A phenylalanine at the end of a short strand marks one side of the binding site on this target, a DUF4375 domain-containing protein from Clostridium. The site also takes in an N-terminal strand and several helical residues. All structures and binding changes described here are computed rather than measured, and reflect how a structure prediction model rates each variant's interface.

Target sequence: MKNYFMVIPNSIAVNQILSEIEQINEDTLEYGLKLSEQDVKAIVETRDQSLSSTGRVEFGGGIITKIISTFCDSPYILQSNYVEIINELIENFYYFKNETLEEISDDELIEFMKEYFDNKCQGDLDLLRYRYLDKVAHNVKYGVKDYLNVDDYMDEEVEEEW

Starting minibinder, 83 residues: SIKIKVDAEEDEDGTYFLVEFTDDDGKISRFRIYSESDRLDLLPDENGEKPKGVGVRVWKLSDDTYLLYVIFQGQSYTILVIM

The predicted pose of the binder on its target:
């Protein structure tokens, strides 16, 4: 198979990414949420650094789009904390994908994060990360088959009662 | 400076882009980007070591034209491929 290739300015790919994420603004505005161009650039840089550390490929809207569309209806996300929460969710997603050696699927992890963010953590990202996501990673590491079962009333060994 | 080579090839799983980065020391890093699936194959070198720090986005612009956005070791590269 013959092909031609050329290296072209990065602005061309960045504009494609910006267009994809700005299209999400049309969907999130009903929740009072909007990302500026600077917000999108910051979020993309966060994702790119995480990609370079994990060796992943992403097509279409990627993880940014999945996280935003899954989380935008949360009562704990406001315009004032929107960018901060999205950036932290992206960082936590890639960190725990790496900690679990990709054994938990993208959709399972995002769905777990949303369920617990809303229903167990009431929007508290530290609680999500250090109470629940750490337990998921521990369960995967030790071969627990029901690794998403992190019911907090059954977890006496890792509770802060110490 | 980095040198980039891209070859479009086909196997039983589809069309892929074989991407090759050569650094100033002559070290070659290779990976396969499948054109229409979520698959990146990191290829080992002569010591069995695979490239690190690779991230990719792919857009199909037309039947024979693809846009690759490749992150390699903290640097990004945009590559147009015409088949």
């Amino acid at each position: 198979m013959k092909n031609y290739f050329m290296v072209i300015p990065n602005s061309i790919a960045v504009n494609q990414i910006l267009s994809e994420i700005e299209q999400i603004n049309e969907d999130t505005l009903e929740y009072g949420l909007k990302l500026s161009e600077q917000d999108v650039k910051a979020i993309v840089e966060t994702r790119d650094q995480s990609l370079s550390s994990t060796g992943r490929v992403e097509f279409g809207g990627g993880i940014i789009t999945k996280i935003i569309s899954t989380f935008c209806d949360s009562p704990y996300i406001l315009q004032s904390n929107y960018v901060e929460i999205i950036n932290e969710l992206i960082e936590n997603f890639y960190y725990f994908k790496n900690e679990t050696l990709e054994e938990i699927s993208d959709d399972e992890l995002i769905e777990f994060m949303k369920e617990y963010f809303d229903n167990k953590c009431q929007g508290d990202l530290d609680l999500l990360r250090y109470r629940y996501l750490d337990k998921v990673a521990h369960n995967v590491k030790y071969g627990v088959k029901d690794y998403l079962n992190v019911d907090d009333y059954m977890d006496e060994e890792v509770e802060e009662e110490w | 400076s980095i040198k980039i080579k891209v070859d479009a090839e086909e196997d039983e799983d589809g069309t892929y882009f074989l991407v090759e980065f050569t650094d100033d020391d002559g070290k070659i890093s290779r990976f396969r980007i499948y054109s229409e699936s979520d698959r990146l194959d990191l290829l080992p070198d002569e010591n069995g070591e695979k490239p690190k720090g690779v991230g990719v986005r792919v857009w199909k612009l037309s039947d024979d034209t693809y846009l690759l956005y490749v992150i390699f070791q903290g640097q990004s590269y945009t590559i147009l491929v015409i088949m």

Initially, binder strand 7 pairs with the backbone of target Tyr4, Met6 and Ile8, and binder strand 5 with that of target Arg56 and Glu58. Each mutant is made from, and compared with, the best design so far.

T78K+I79Y alters strand 7, where Thr78 hydrogen-bonds to target Ile8 and Asn10 and Ile79 rests on target Phe5. Computed binding drops sharply. The model cannot place this mutant reliably, so its contacts are unknown. A long lysine may not fit where threonine does, but either substitution could be responsible.

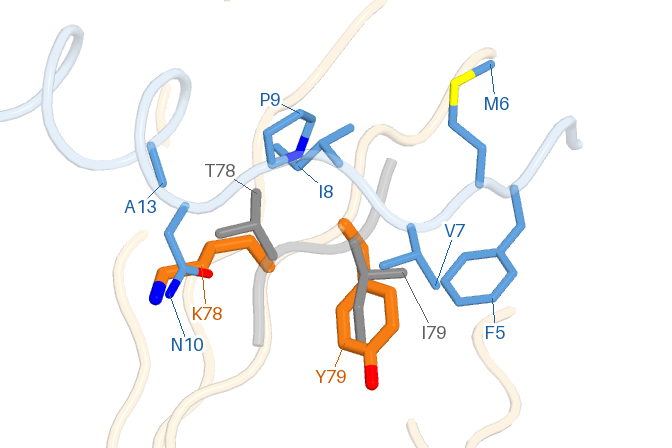
T78K+I79Y near target Phe5, Ile8 and Asn10, with old side chains in gray, new ones in orange and target residues in blue. Throughout, dashed lines are the polar contacts of just the one model drawn; the text counts only contacts that most of the models share.

D7N removes a charge from a strand 1 residue that only grazes target Asn3. The modelled interaction is essentially unchanged, and the starting design is kept. Asn7 stays just as peripheral, which probably explains why its charge matters little.

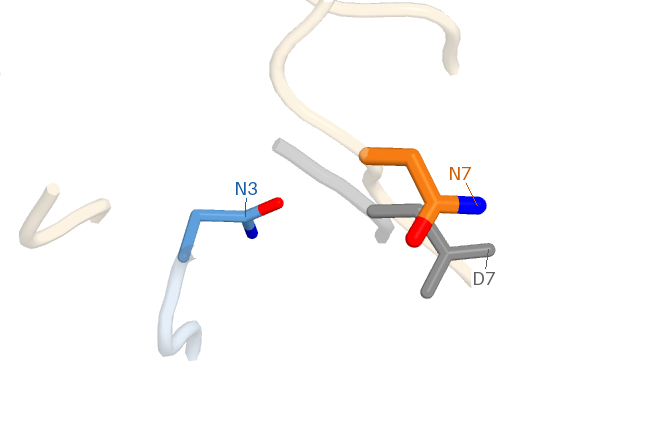
D7N beside target Asn3.

A8I+V54I enlarges Ala8 in strand 1, which contacts target Asn3, and Val54 in strand 5, which lies loosely near target Leu51, Ser52, Gly55 and Arg56. The calculation favors this mutant, and it becomes the best design so far. Binder Ile8 still touches target Asn3, though without the hydrogen bond, while new backbone bonds join binder Ile54 to target Ser52 and binder Val58 to target Gly60. Strand 5 may be better seated, although neither substitution is tested alone.

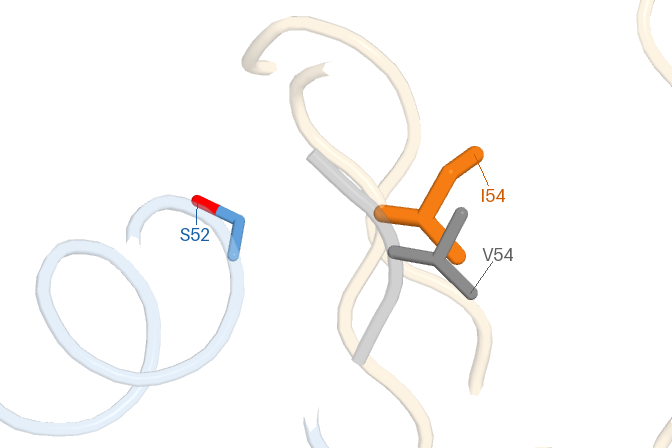
V54I beside target Ser52.

I71L+Y77Q changes Ile71 in strand 6, which lies against target Asp48 and Ser52, and Tyr77 in strand 7, which brushes target Asn10. By the model, the mutant is less likely to bind. Leu71 meets target Asp48 and Leu51, and Gln77 makes only faint contacts. The altered branching or the missing ring could be the cause.

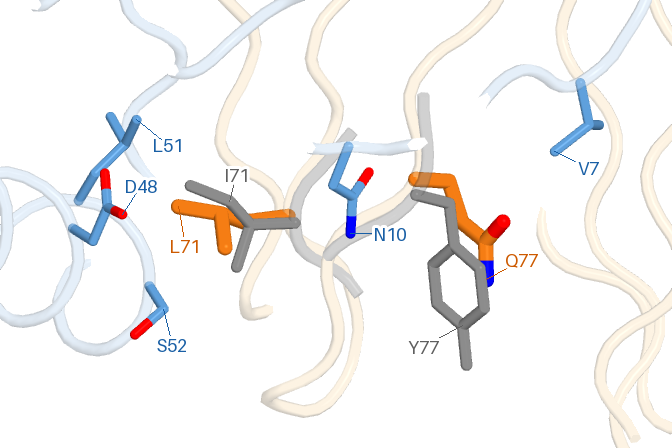
I71L+Y77Q with target Val7, Asn10, Asp48, Leu51 and Ser52.

Y77E+I79R puts charges into strand 7, replacing the tyrosine near target Asn10 and the isoleucine on target Phe5. The modelled interaction gets much weaker. Both new side chains lie against target Val7, a nonpolar partner that presumably offers little in return for the water they shed.

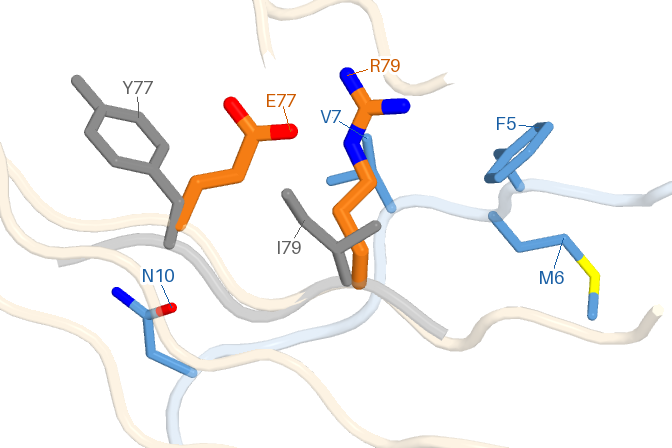
Y77E+I79R with target Phe5, Met6, Val7 and Asn10.

Y77F removes only the hydroxyl from the same tyrosine near target Asn10. Computed binding goes down. Phe77 remains marginal to the interface, and although binder Ile54 gains a backbone bond to target Arg56, binder Val58 loses its bond to target Gly60. Any benefit of the hydroxyl seems to be indirect.

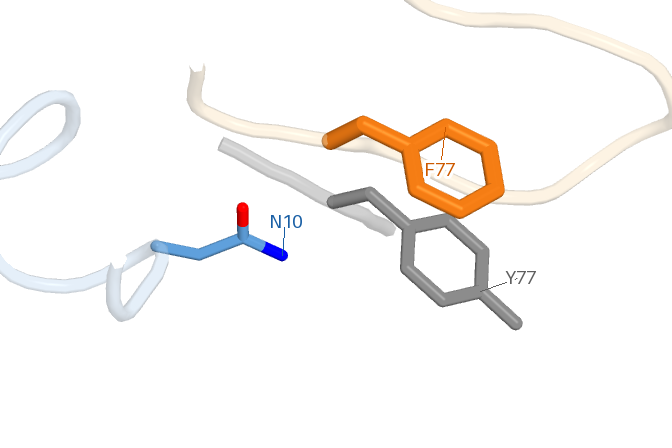
Y77F beside target Asn10.

I71N+T78Y replaces the isoleucine on target Asp48 and Ser52 and the threonine that meets target Ile8, Asn10 and Ala13. The pair is strongly disfavored by the calculation, and no dependable bound structure emerges. Once again a bulky residue at binder position 78 accompanies this result, suggesting limited room, though the lost nonpolar packing at 71 may contribute.

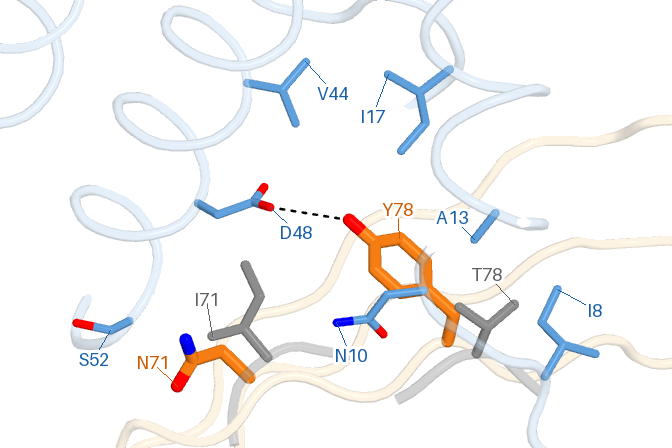
I71N+T78Y with target Ile8, Asn10, Ala13, Asp48 and Ser52.

I8E places an acid where binder Ile8 touches target Asn3. The modelled interaction weakens, even though binder Glu8 and Val6 both gain backbone hydrogen bonds to that asparagine. The contacts do not explain the loss, but the charge may be costly to accommodate.

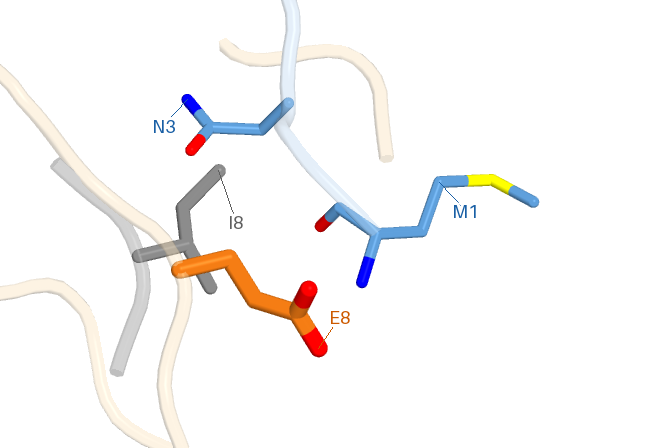
I8E with target Met1 and Asn3.

R39V+I54Q changes Arg39 in strand 4, which skims target Val57, and Ile54, whose backbone bonds to target Ser52. The model finds this mutant far less likely to bind. Val39 has no lasting target contact, Gln54 bonds instead to the backbone of target Gly55 and Val57, and binder Val58 loses its bond to target Gly60. Strand 5 may have slipped into a poorer pairing.

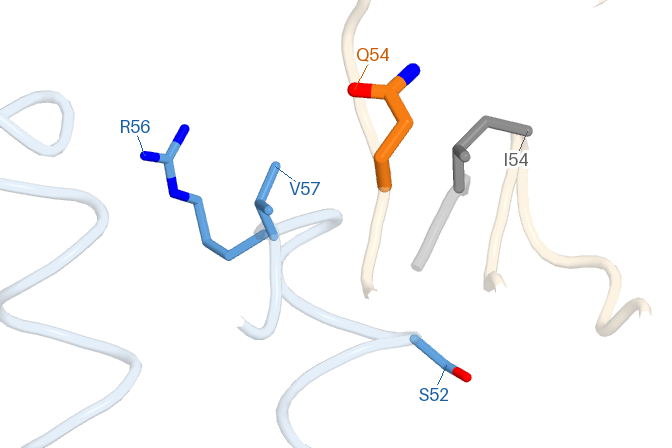
I54Q with target Ser52, Arg56 and Val57.

V81A trims a strand 7 residue in light contact with target Tyr4 and Phe5. Computed binding falls, with no change in contacts to account for it. Valine suits strands better than alanine and may help hold this one in shape.

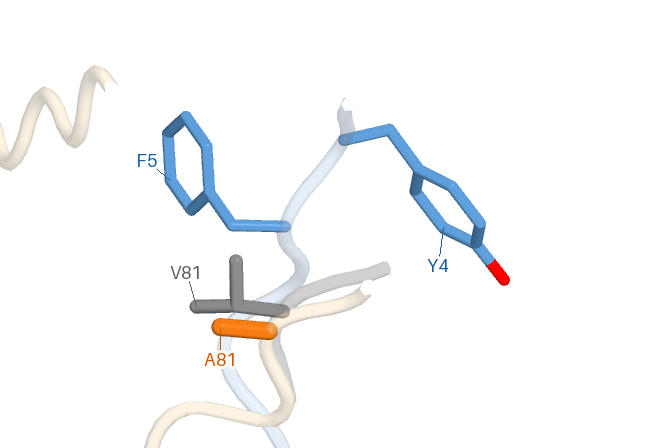
V81A with target Tyr4 and Phe5.

Y77K exchanges the ring near target Asn10 for a flexible, positively charged chain. The calculation disfavors it. Lys77 scarcely reaches the target either, and binder Leu40 loses touch with target Arg56. Taken with Y77F, this suggests that tyrosine supports the binder's own structure.

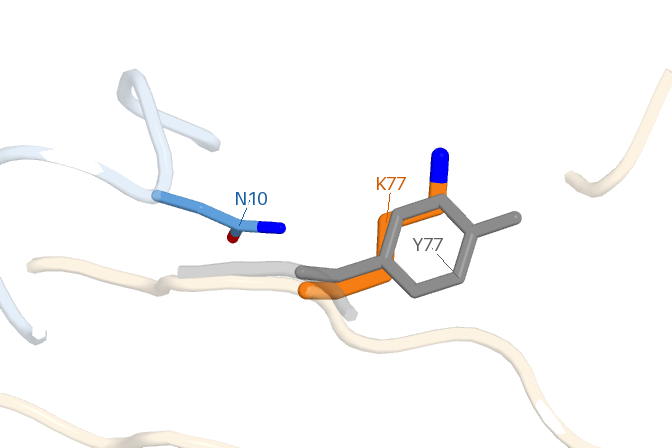
Y77K beside target Asn10.

D38E lengthens an acidic loop residue that rests on target Phe59. The modelled interaction gets stronger, and the substitution is carried forward. Glu38 touches both target Glu58 and Phe59 and hydrogen-bonds to the latter's backbone. Since the charge is the same, the extra reach is the likely advantage.

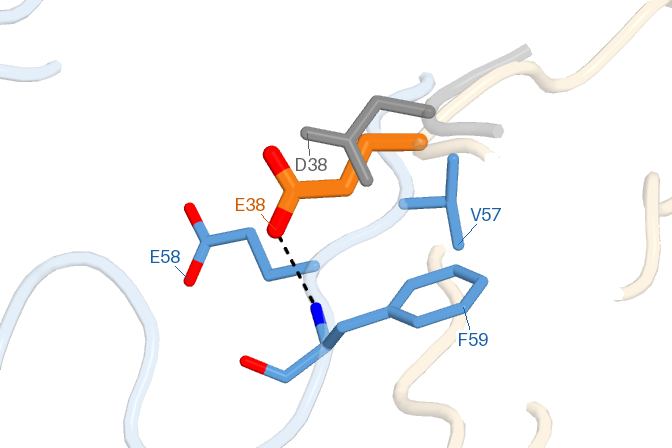
D38E with target Val57, Glu58 and Phe59.

I8H+I82Y replaces binder Ile8, on target Asn3, and strand 7's Ile82, which pairs with and leans on target Tyr4. Computed binding stays about level, and neither substitution is kept. His8 hydrogen-bonds to target Asn3 and Tyr82 preserves the old contacts, while binder Glu38 loses its bond to target Phe59. Gains and losses may cancel.

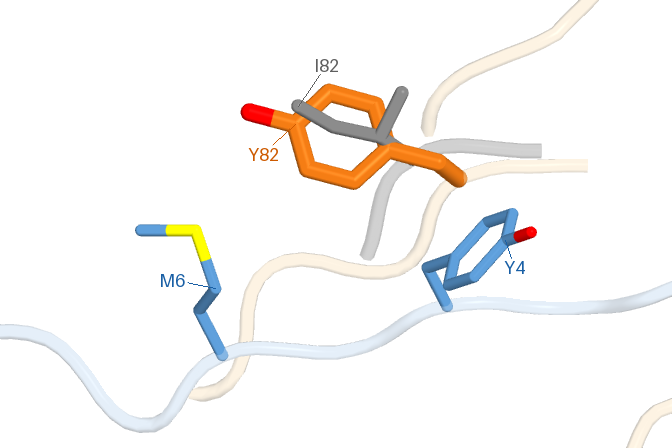
I82Y with target Tyr4 and Met6.

E38F+L80M changes the glutamate at target Glu58 and Phe59, along with Leu80 in strand 7, which sits against target Met6 and Ile8. Computed binding goes down steeply. Phe38 touches target Phe59 but cannot make the side-chain hydrogen bond, and Met80 keeps its backbone pairing with target Met6 but no longer packs against it. Either loss could matter.

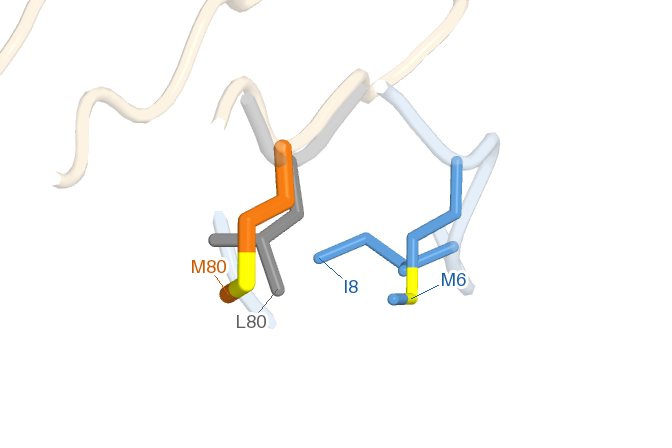
L80M with target Met6 and Ile8.

L40F+V58Y introduces rings at Leu40 in strand 4, which covers target Gly55 to Val57, and Val58 in strand 5, which pairs with target Glu58 and Gly60 and touches Phe59 between them. The mutant is much less likely to bind, by the model. Phe40 shifts toward target Phe59, and Tyr58 holds no stable contact with the target. The added bulk probably pries the paired strands apart at this end.

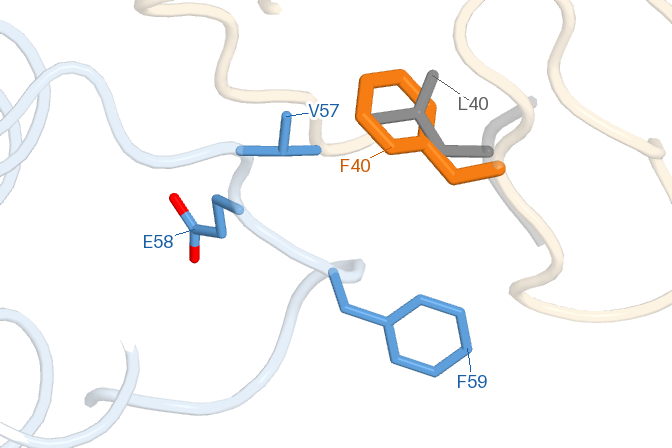
L40F near target Val57, Glu58 and Phe59, with the old binder laid onto the new pose.

S37T+R57N alters loop residue Ser37, which grazes target Phe59, and Arg57 in strand 5, which forms a salt bridge with target Glu20 but also lies close to target Arg47. Computed binding goes up, making this the best design so far. Thr37 stays peripheral, whereas Asn57 hydrogen-bonds to target Arg47 and the backbone of target Glu58 and Gly60. Trading repulsion between arginines for a hydrogen bond plausibly outweighs the lost salt bridge, though a contribution from S37T cannot be excluded.

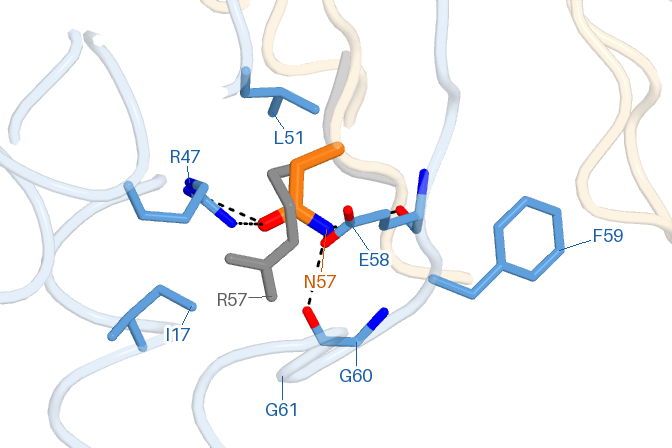
R57N with target Arg47, Leu51, Glu58 and Gly60.

I54L+I79E changes Ile54, now backbone-bonded to target Ser52 and Gly55, and Ile79, on target Phe5. The calculation shows no clear preference, so the pair is not adopted. Leu54 keeps only the bond to target Ser52, and Glu79 leaves target Phe5, hardly reaching the neighbouring Met6 and Val7. The packing at binder position 79 thus appears dispensable, and charge there is not always harmful.

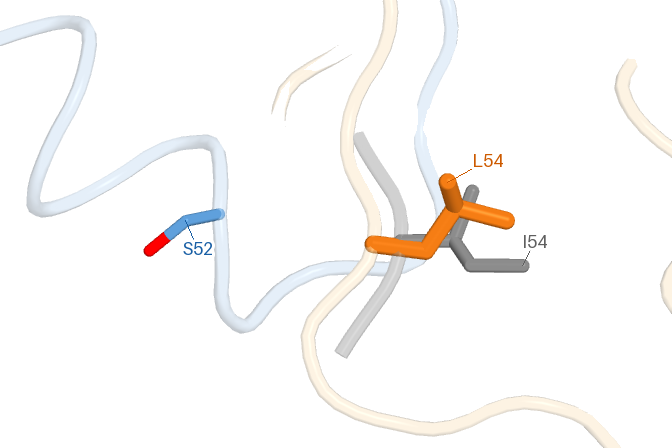
I54L beside target Ser52.

The best design overall carries A8I+S37T+D38E+V54I+R57N. Its interface is confidently predicted, and its computed binding is far above that of the start.

Final sequence: SIKIKVDIEEDEDGTYFLVEFTDDDGKISRFRIYSETERLDLLPDENGEKPKGIGVNVWKLSDDTYLLYVIFQGQSYTILVIM

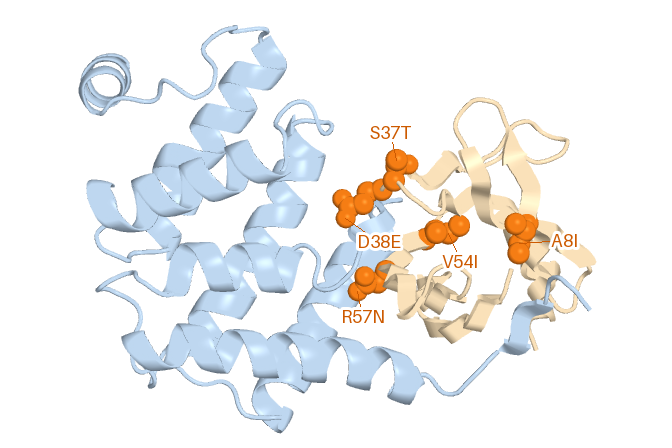
The final complex, with the target in pale blue, the binder in pale orange and the side chains of A8I+S37T+D38E+V54I+R57N as orange spheres.

The predictions favor a binder that pairs its backbone with both target strands. Along the N-terminal one, binder Thr78, Leu80 and Ile82 carry the pairing, with the small, polar threonine also bonding to target Asn10. Along the other, the favored arrangement has aliphatic residues at binder positions 40, 54, 56 and 58, a glutamate at 38 long enough to reach the backbone of target Phe59, and a neutral hydrogen-bonding residue at 57 beside target Arg47. Binder Trp59, Leu67, Tyr69 and Ile71 cover the helical surface, though of these only Ile71 is varied.

The model also prefers to keep binder Tyr77 and Val81 despite their sparse contacts, and disfavors glutamate at binder position 8. On the less certain evidence of paired substitutions, it argues against bulky residues at 78, aromatic rings at 38, 40 and 58, and polar replacements at 54 and 71.